Scientist: The target is a CUB domain of human cubilin: CGGNYTDPEGELFLPELSGPFTHTRQCVYMMKQPQGEQIQINFTHVELQCQSDSSQNYIEVRDGETLLGKVCGNGTISHIKSITNSVWIRFKIDASVEKASFRAVYQVA

The starting antibody Fv, with heavy (HC) and light (LC) chains each numbered sequentially, is: VH: EVQLVQSGAEVKKPGSSVKVSCKASGYTFTKYYMHWVRQAPGQGLEWIGEIETKKGYAKYNQKFKDRATLTVDKSTSTAYMELSSLRSEDTAVYYCARPLSKDDEFVFGVWGQGTLVTVSS VL: DIQMTQSPSSVSASVGDRVTITCKASQSVFYDLAWYQQKPGKSPKLLIYKGNKLQSGVPSRFSDSGSGTDFTLTISSLQPEDFATYFCQQYLFEELTFGGGTKVEIK

Modelled complex:
């Protein structure tokens, strides 16, 4: 999971996983564009329980150190926009979670 | 007050096993992962693995996967690390460590006092 | 595995000196680097995480800079209580790894 994304638009996702996440507890997605561009991110699908027994679970969106958004639960989130030409997403999940997924589209704004 | 108290120092022969305990107090044991880290004399720190304390799911550094076993006893709020087939290079101080928070689960805010394990021939 | 390389391995400095410790990752860890202080005979103590968040109770003379592969811990004015060994730790990748440590000795 995770990766580096330099196309002017694209789709990010975590395929549906079943069973405990004993092999992966976080994934990082890095988007970078030419200087002067901004990036808009829309989460078209999120399925992630916010809290499990031993963990807080979340998707966080950052421009460098700046938090742009932190999400969990079910649904869609639109219109997260970067400040600079780069943004990264951390998906963090507890090992005990039975099911989690997300899908986001990004584009140069 | 959050505390992690580990079992006392041990001297072991090569080929044997050691089991180190880590008793937690001052917080709800099953609400945090427990990690294990070791430090050879004069050396840096080495992550051994982690255990999800409610259901017992463990994940290991690949170097230790075949020799380390992490377990918990929820009734006593105690985590255990067992290392088998000991060698002289396993001589180290072994620490249990708890995450800083549920959000920052991979940095260690609370450490046990350490357990010196000496493996000598 | 991600290798974390610290330099120097040791430094001797006087009270009031500026001390700089470097940590290099074998591949980018973005901002997921923490610094720990360890005094002789004691457990490590978390100082800084998430690219310059000071842990509660850590003096402001400690700071972190860098991102990606190259990170620097700075002690702006060394105090007698800063005698210790300092370790970096990456936590982006699942097999957590630490630097080899830098021993700071007060003259």
């Amino acid at each position: 999971c995770g990766g580096n994304y330099t196309d002017p638009e694209g789709e990010l996702f975590l395929p549906e996983l079943s069973g405990p996440f004993t092999h992966t507890r976080q994934c990082v997605y890095m988007m970078k564009q030419p200087q002067g561009e901004q990036i808009q991110i829309n989460f078209t699908h999120v399925e992630l329980q916010c809290q499990s027994d031993s963990s807080q679970n979340y998707i966080e969106v950052r421009d460098g150190e700046t938090l742009l958004g932190k999400v969990c639960g079910n649904g869609t989130i639109s219109h997260i926009k970067s400040i600079t030409n780069s943004v990264w997403i951390r998906f963090k999940i507890d090992a005990s979670v039975e099911k989690a997924s997300f899908r986001a589209v990004y584009q140069v704004a | 007050e959050v505390q992690l108290v580990q079992s006392g120092a041990e001297v072991k022969k090569p080929g044997s096993s050691v089991k180190v305990s880590c008793k937690a107090s001052g917080y709800t044991f099953t609400k945090y992962y427990m990690h294990w880290v070791r430090q050879a004399p004069g050396q840096g720190l080495e992550w051994i693995g982690e255990i999800e304390t409610k259901k017992g799911y463990a994940k290991y550094n690949q170097k230790f996967k075949d020799r380390a076993t992490l377990t918990v006893d929820k009734s006593t709020s105690t985590a255990y690390m067992e290392l088998s087939s000991l060698r002289s290079e396993d001589t180290a101080v072994y620490y249990c460590a708890r995450p800083l928070s549920k959000d920052d689960e991979f940095v260690f805010g609370v450490w046990g006092q350490g357990t010196l394990v000496t493996v000598s021939s | 595995d991600i290798q974390m390389t610290q330099s120097p391995s040791s430094v001797s400095a006087s009270v009031g000196d500026r001390v700089t410790i470097t940590c290099k990752a074998s591949q980018s860890v973005f901002y997921d680097l923490a610094w720990y202080q360890q005094k002789p005979g004691k457990s490590p103590k978390l100082l800084i995480y998430k690219g310059n968040k000071l842990q509660s109770g850590v003096p402001s003379r400690f700071s972190d800079s860098g991102s990606g592969t190259d990170f620097t811990l700075t002690i702006s004015s060394l105090q007698p209580e800063d005698f210790a060994t300092y370790f970096c730790q990456q936590y982006l990748f699942e097999e957590l790894t630490f630097g080899g440590g830098t021993k700071v000795e007060i003259k």

All structures and binding changes here are computed predictions, unconfirmed by measurement.

Should I worry that LC Tyr31→Gly with LC Leu96→Phe might wreck binding?

Colleague: Yes, predicted binding is far worse. In CDR-L1, LC Tyr31 rests against target Gly64, Glu65 and Trp88, while LC Leu96 makes no steady contact. The variant has no reliable pose, so neither substitution can be singled out.

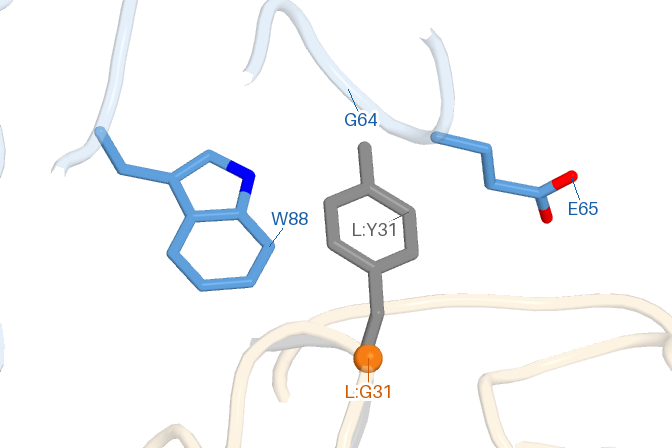
LC Tyr31→Gly near target Gly64, Glu65 and Trp88, with the old side chain gray, the new orange and the target blue. Here and below, any dashes link polar atoms that lie close in one sampled model; a bond that most other predictions lack is treated as absent in the text.

Scientist: How does HC Asp103→Tyr with LC Glu94→Gln rank against the start?

Colleague: Far below it in predicted binding. HC Asp103 in CDR-H3 forms a salt bridge with target Lys70, and LC Glu94 hydrogen-bonds to target Thr24 and the Arg25 backbone. Losing the bridge may matter, but the new contacts are uncertain.

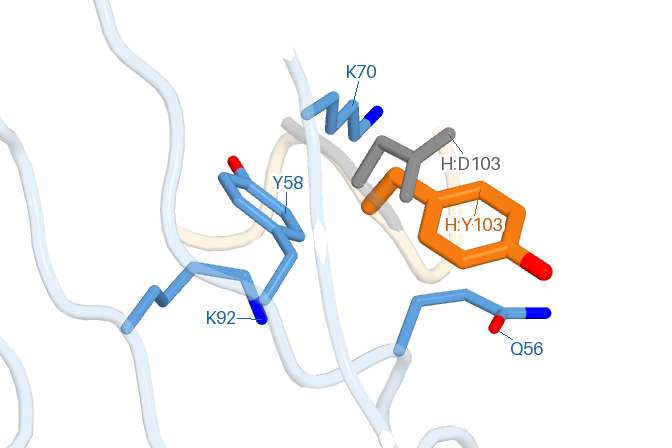
HC Asp103→Tyr near target Gln56, Tyr58 and Lys70.

Scientist: Could HC Lys54→Glu with LC Gly51→Ala cost some grip?

Colleague: Yes, the modelled grip loosens sharply. HC Lys54 in CDR-H2 pairs with target Asp53, while LC Gly51 only grazes target Glu65. No dependable pose emerges, though glutamate would plausibly repel that aspartate.

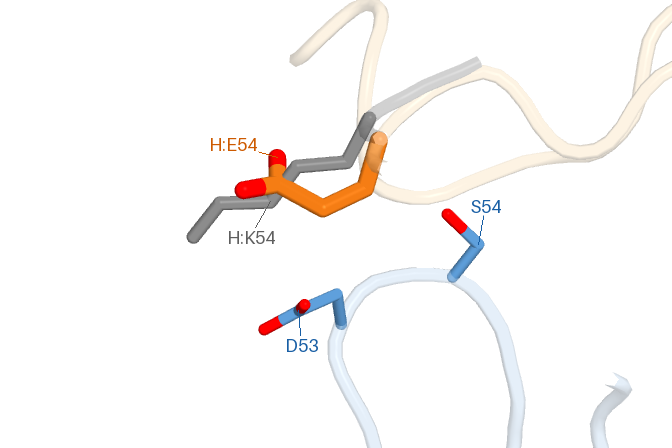
HC Lys54→Glu beside target Asp53 and Ser54.

Scientist: Is HC Tyr33→Gln with HC Phe106→Glu cause for concern?

Colleague: Yes, binding is predicted to worsen greatly. HC Tyr33 in CDR-H1 hydrogen-bonds to target Arg25, Asp94 and the Ala95 backbone, and HC Phe106 lies against target Arg25, Gln26 and Lys92. The variant's placement is unclear, but removing both rings probably sacrifices packing.

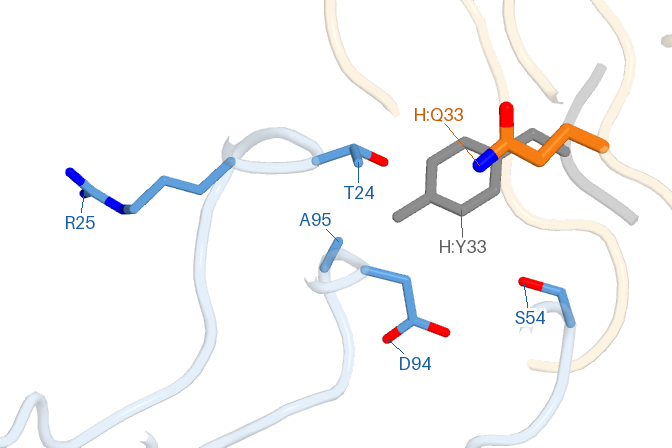
HC Tyr33→Gln near target Arg25, Asp94 and Ala95.

Scientist: Where does HC Tyr33→Trp with HC Thr53→Asn rank?

Colleague: Far below the start, by prediction. Tryptophan is aromatic but bulkier and lacks tyrosine's hydroxyl, so it may fit poorly by target Arg25 and Asp94. HC Thr53 only brushes target Ser54, yet without a trustworthy pose its replacement remains suspect too.

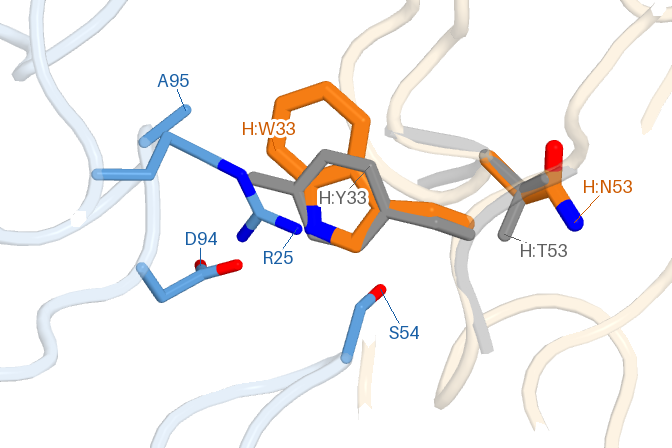
HC Tyr33→Trp and HC Thr53→Asn near target Arg25, Ser54 and Asp94.

Scientist: Could LC Tyr31→Gly with LC Asp32→Glu loosen the hold?

Colleague: No, the predicted hold tightens greatly, and both carry forward into the best design so far. LC Gly31 gives up the ring's packing, while the longer LC Glu32 keeps the salt bridge to target Arg90. LC Leu92 now reaches target Trp88 and Arg90, and LC Phe93 meets target Val28, although CDR-H3 loses some contact with target Gln56 and Tyr58. The light chain may settle better against these strands. The same glycine fares badly alongside LC Phe96, so its partner matters.

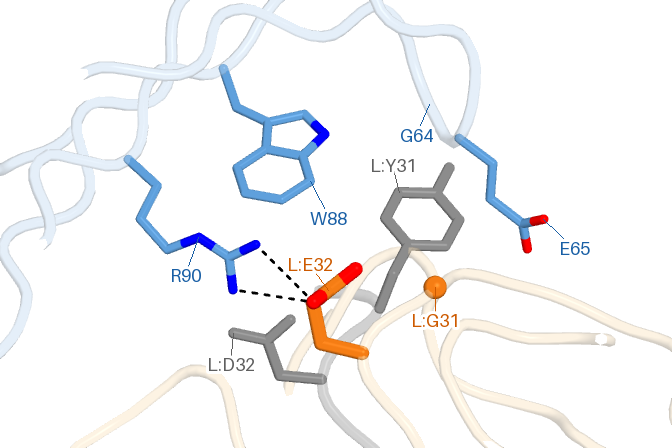
LC Tyr31→Gly and LC Asp32→Glu near target Glu65, Trp88 and Arg90.

Scientist: Should I worry about adding HC Thr53→Pro and HC Lys102→Leu?

Colleague: Yes, computed binding worsens. HC Lys102 in CDR-H3 lies along target Ser54 and Ser55 and hydrogen-bonds with target Asp53, Gln56 and Lys92. Leucine merely leans on that glutamine, suggesting a poor match for this polar patch. HC Pro53 grazes target Ser54 as threonine does, but could also strain its own loop.

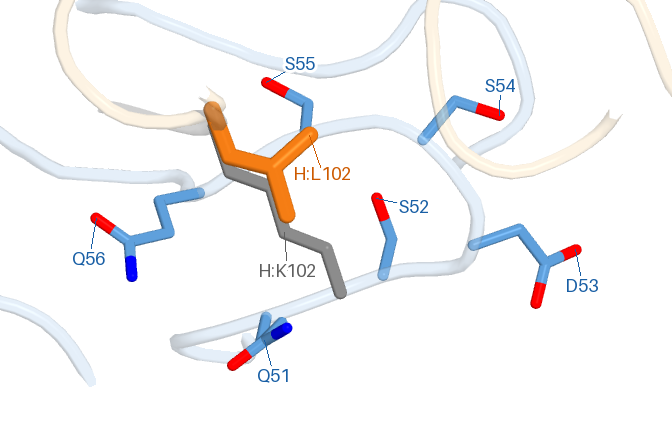
HC Lys102→Leu beside target Gln51 through Gln56.

Scientist: How does HC Phe106→Gln with LC Tyr91→Leu compare with the best design so far?

Colleague: It is predicted to rank lower. The pose changes: HC Gln106 contacts target His79 instead of Arg25, Gln26 and Lys92, and LC Leu91 loses the backbone hydrogen bond to target Gln26. One or both rings may help orient the antibody.

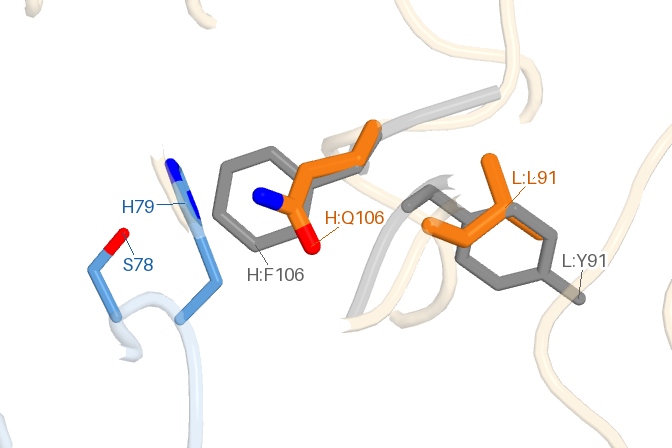
HC Phe106→Gln and LC Tyr91→Leu with target Ser78 and His79.

Scientist: Might HC Thr30→Lys with HC Tyr33→Asp weaken the grip?

Colleague: Yes, the expected grip is far weaker. The HC Thr30 backbone hydrogen-bonds to target Ser54, and HC Tyr33 sits against target Asp94. Aspartate would remove the ring and could bring like charges together, though no reliable pose shows this.

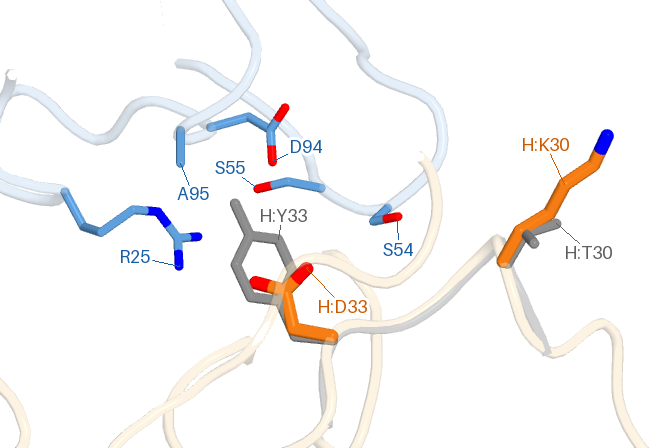
HC Thr30→Lys and HC Tyr33→Asp near target Arg25, Ser54 and Asp94.

Scientist: Should I fear for binding with HC Glu50→Pro and HC Tyr57→Phe?

Colleague: Yes, it is predicted to fall steeply. In CDR-H2, HC Phe57 keeps tyrosine's packing and adds target Thr22, but HC Pro50 loses the salt bridge to target Arg25. HC Tyr33 and HC Glu105 also lose contacts with that arginine, so disruption there is the likelier cause.

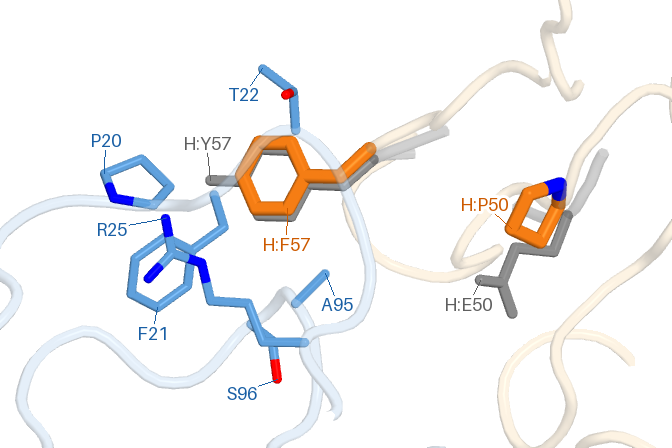
HC Glu50→Pro and HC Tyr57→Phe near target Pro20, Thr22 and Arg25.

Scientist: Where would you place HC Lys102→Tyr with LC Leu92→Ala?

Colleague: Far below the best design so far, as modelled. The pose shifts, and HC Tyr102 trades lysine's hydrogen bonds for ones to the target's Ser52 and Ser55 backbones. In CDR-L3, alanine seems too small to replace leucine against target Val28, Trp88 and Arg90.

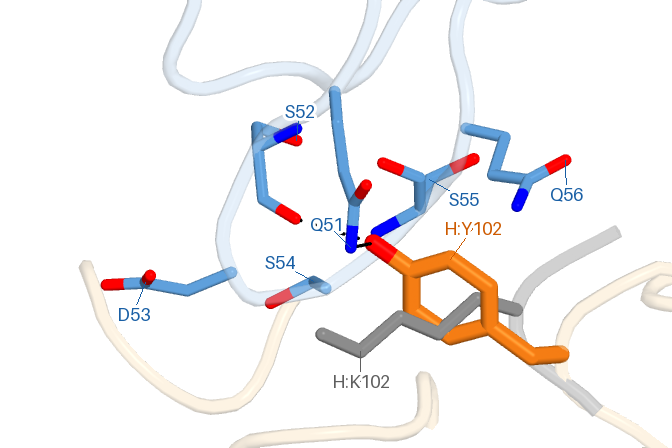
HC Lys102→Tyr beside target Gln51 through Gln56.

Scientist: Could HC Lys102→Leu with LC Gly31→Lys cost grip?

Colleague: Yes, the computed grip loosens greatly. LC Lys31 gains a salt bridge to target Glu65, but HC Leu102 loses the hydrogen bonds and only skims target Ser54 and Gln56. An added charge pair apparently does not guarantee a net gain.

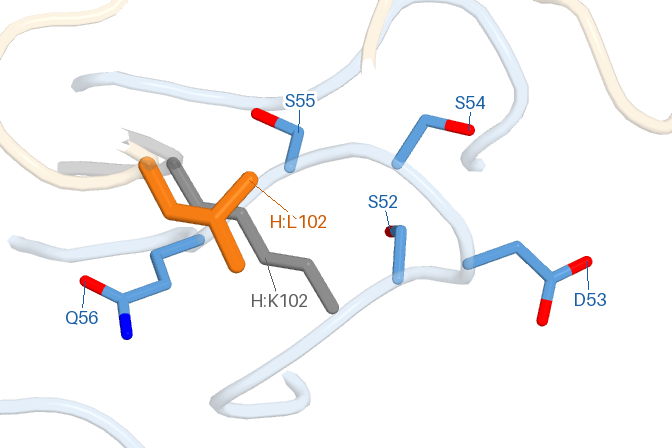
HC Lys102→Leu beside target Ser52 through Gln56.

Scientist: Need I worry about HC Asp103→Lys with LC Tyr91→Arg?

Colleague: Yes, predicted binding is much poorer. HC Asp103 engages target Tyr58 and Lys70, and the LC Tyr91 backbone bonds to target Gln26. The new pose is unresolved, but repulsion from target Lys70 could contribute.

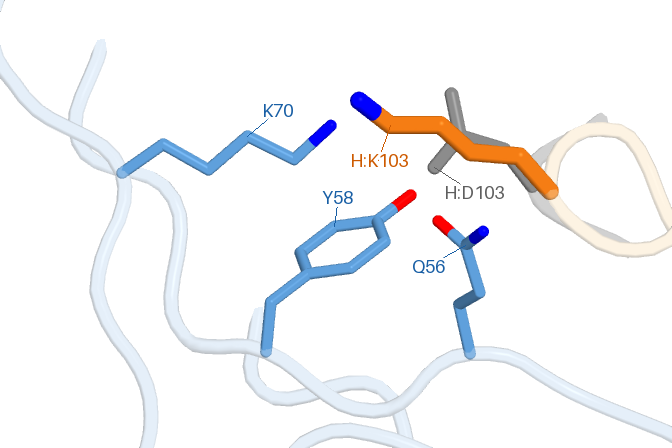
HC Asp103→Lys near target Gln56, Tyr58 and Lys70.

Scientist: How does HC Lys59→Ser with HC Glu105→Leu rank?

Colleague: Far lower, by prediction. HC Ser59 touches target His23 without lysine's hydrogen bond. HC Leu105 still packs but cannot form glutamate's salt bridges to target Arg25 and Lys92. HC Tyr33, Glu50 and Phe106 also lose contacts with that arginine, suggesting an interdependent network.

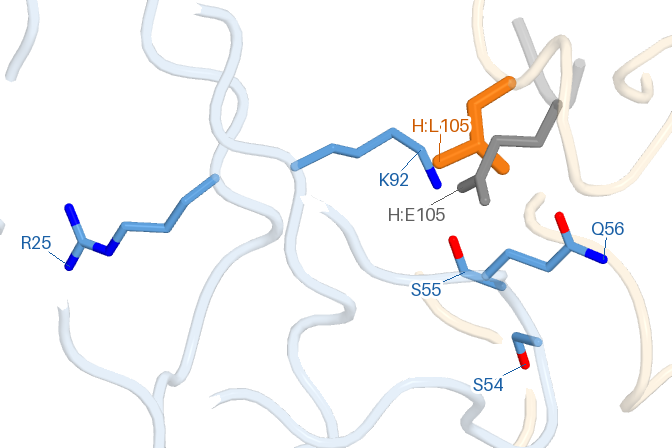
HC Glu105→Leu near target Arg25, Ser55 and Lys92.

Scientist: Could HC Tyr32→Ser with HC Lys102→Gln loosen the grip?

Colleague: No, the predicted grip tightens, and both are kept. HC Gln102 preserves lysine's contacts and adds a hydrogen bond to target Gln51, while HC Ser32, like tyrosine, only brushes target Ser54. LC Phe93 gains target Met30, and HC Lys59 loses its bond to target His23. Glutamine's amide plausibly suits this polar loop, but its effect is not isolated.

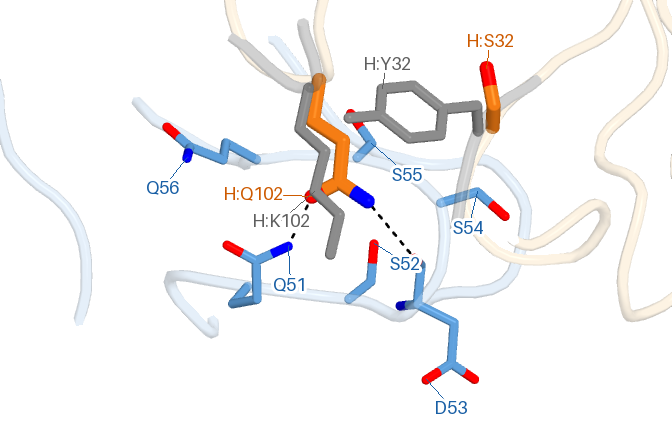
HC Tyr32→Ser and HC Lys102→Gln near target Gln51 through Gln56.

Scientist: Which design is best overall?

Colleague: The one with LC Tyr31→Gly, LC Asp32→Glu, HC Tyr32→Ser and HC Lys102→Gln. It has a confidently modelled interface and is predicted to bind far better than the start: VH: EVQLVQSGAEVKKPGSSVKVSCKASGYTFTKSYMHWVRQAPGQGLEWIGEIETKKGYAKYNQKFKDRATLTVDKSTSTAYMELSSLRSEDTAVYYCARPLSQDDEFVFGVWGQGTLVTVSS VL: DIQMTQSPSSVSASVGDRVTITCKASQSVFGELAWYQQKPGKSPKLLIYKGNKLQSGVPSRFSDSGSGTDFTLTISSLQPEDFATYFCQQYLFEELTFGGGTKVEIK

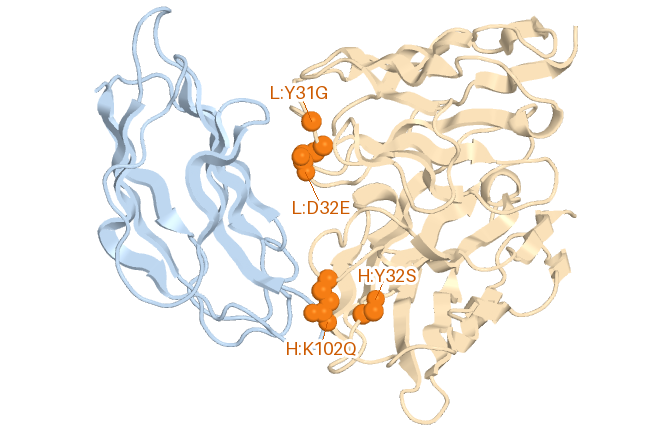
The final complex, with the target pale blue, the binder pale orange and substituted side chains as orange spheres.

Scientist: What does this target want from a binder?

Colleague: The predictions favor acids facing its basic residues: HC Glu50 and HC Glu105 at target Arg25, the latter also at Lys92, HC Asp103 at target Lys70, and LC Glu32 at target Arg90. Conversely, HC Lys54 complements target Asp53.

They also favor the rings of HC Tyr33 and HC Phe106 around target Arg25, and hydrophobic LC Leu92 and LC Phe93 over the target's Val28, Met30 and Trp88 patch. A flexible polar side chain, HC Gln102, suits the target loop around Ser54, and small LC Gly31 does well alongside LC Glu32.

They disfavor reversing paired charges, replacing those two rings, shrinking LC Leu92, or putting leucine or tyrosine at HC position 102. Because every variant pairs two substitutions, each single-position preference remains an inference.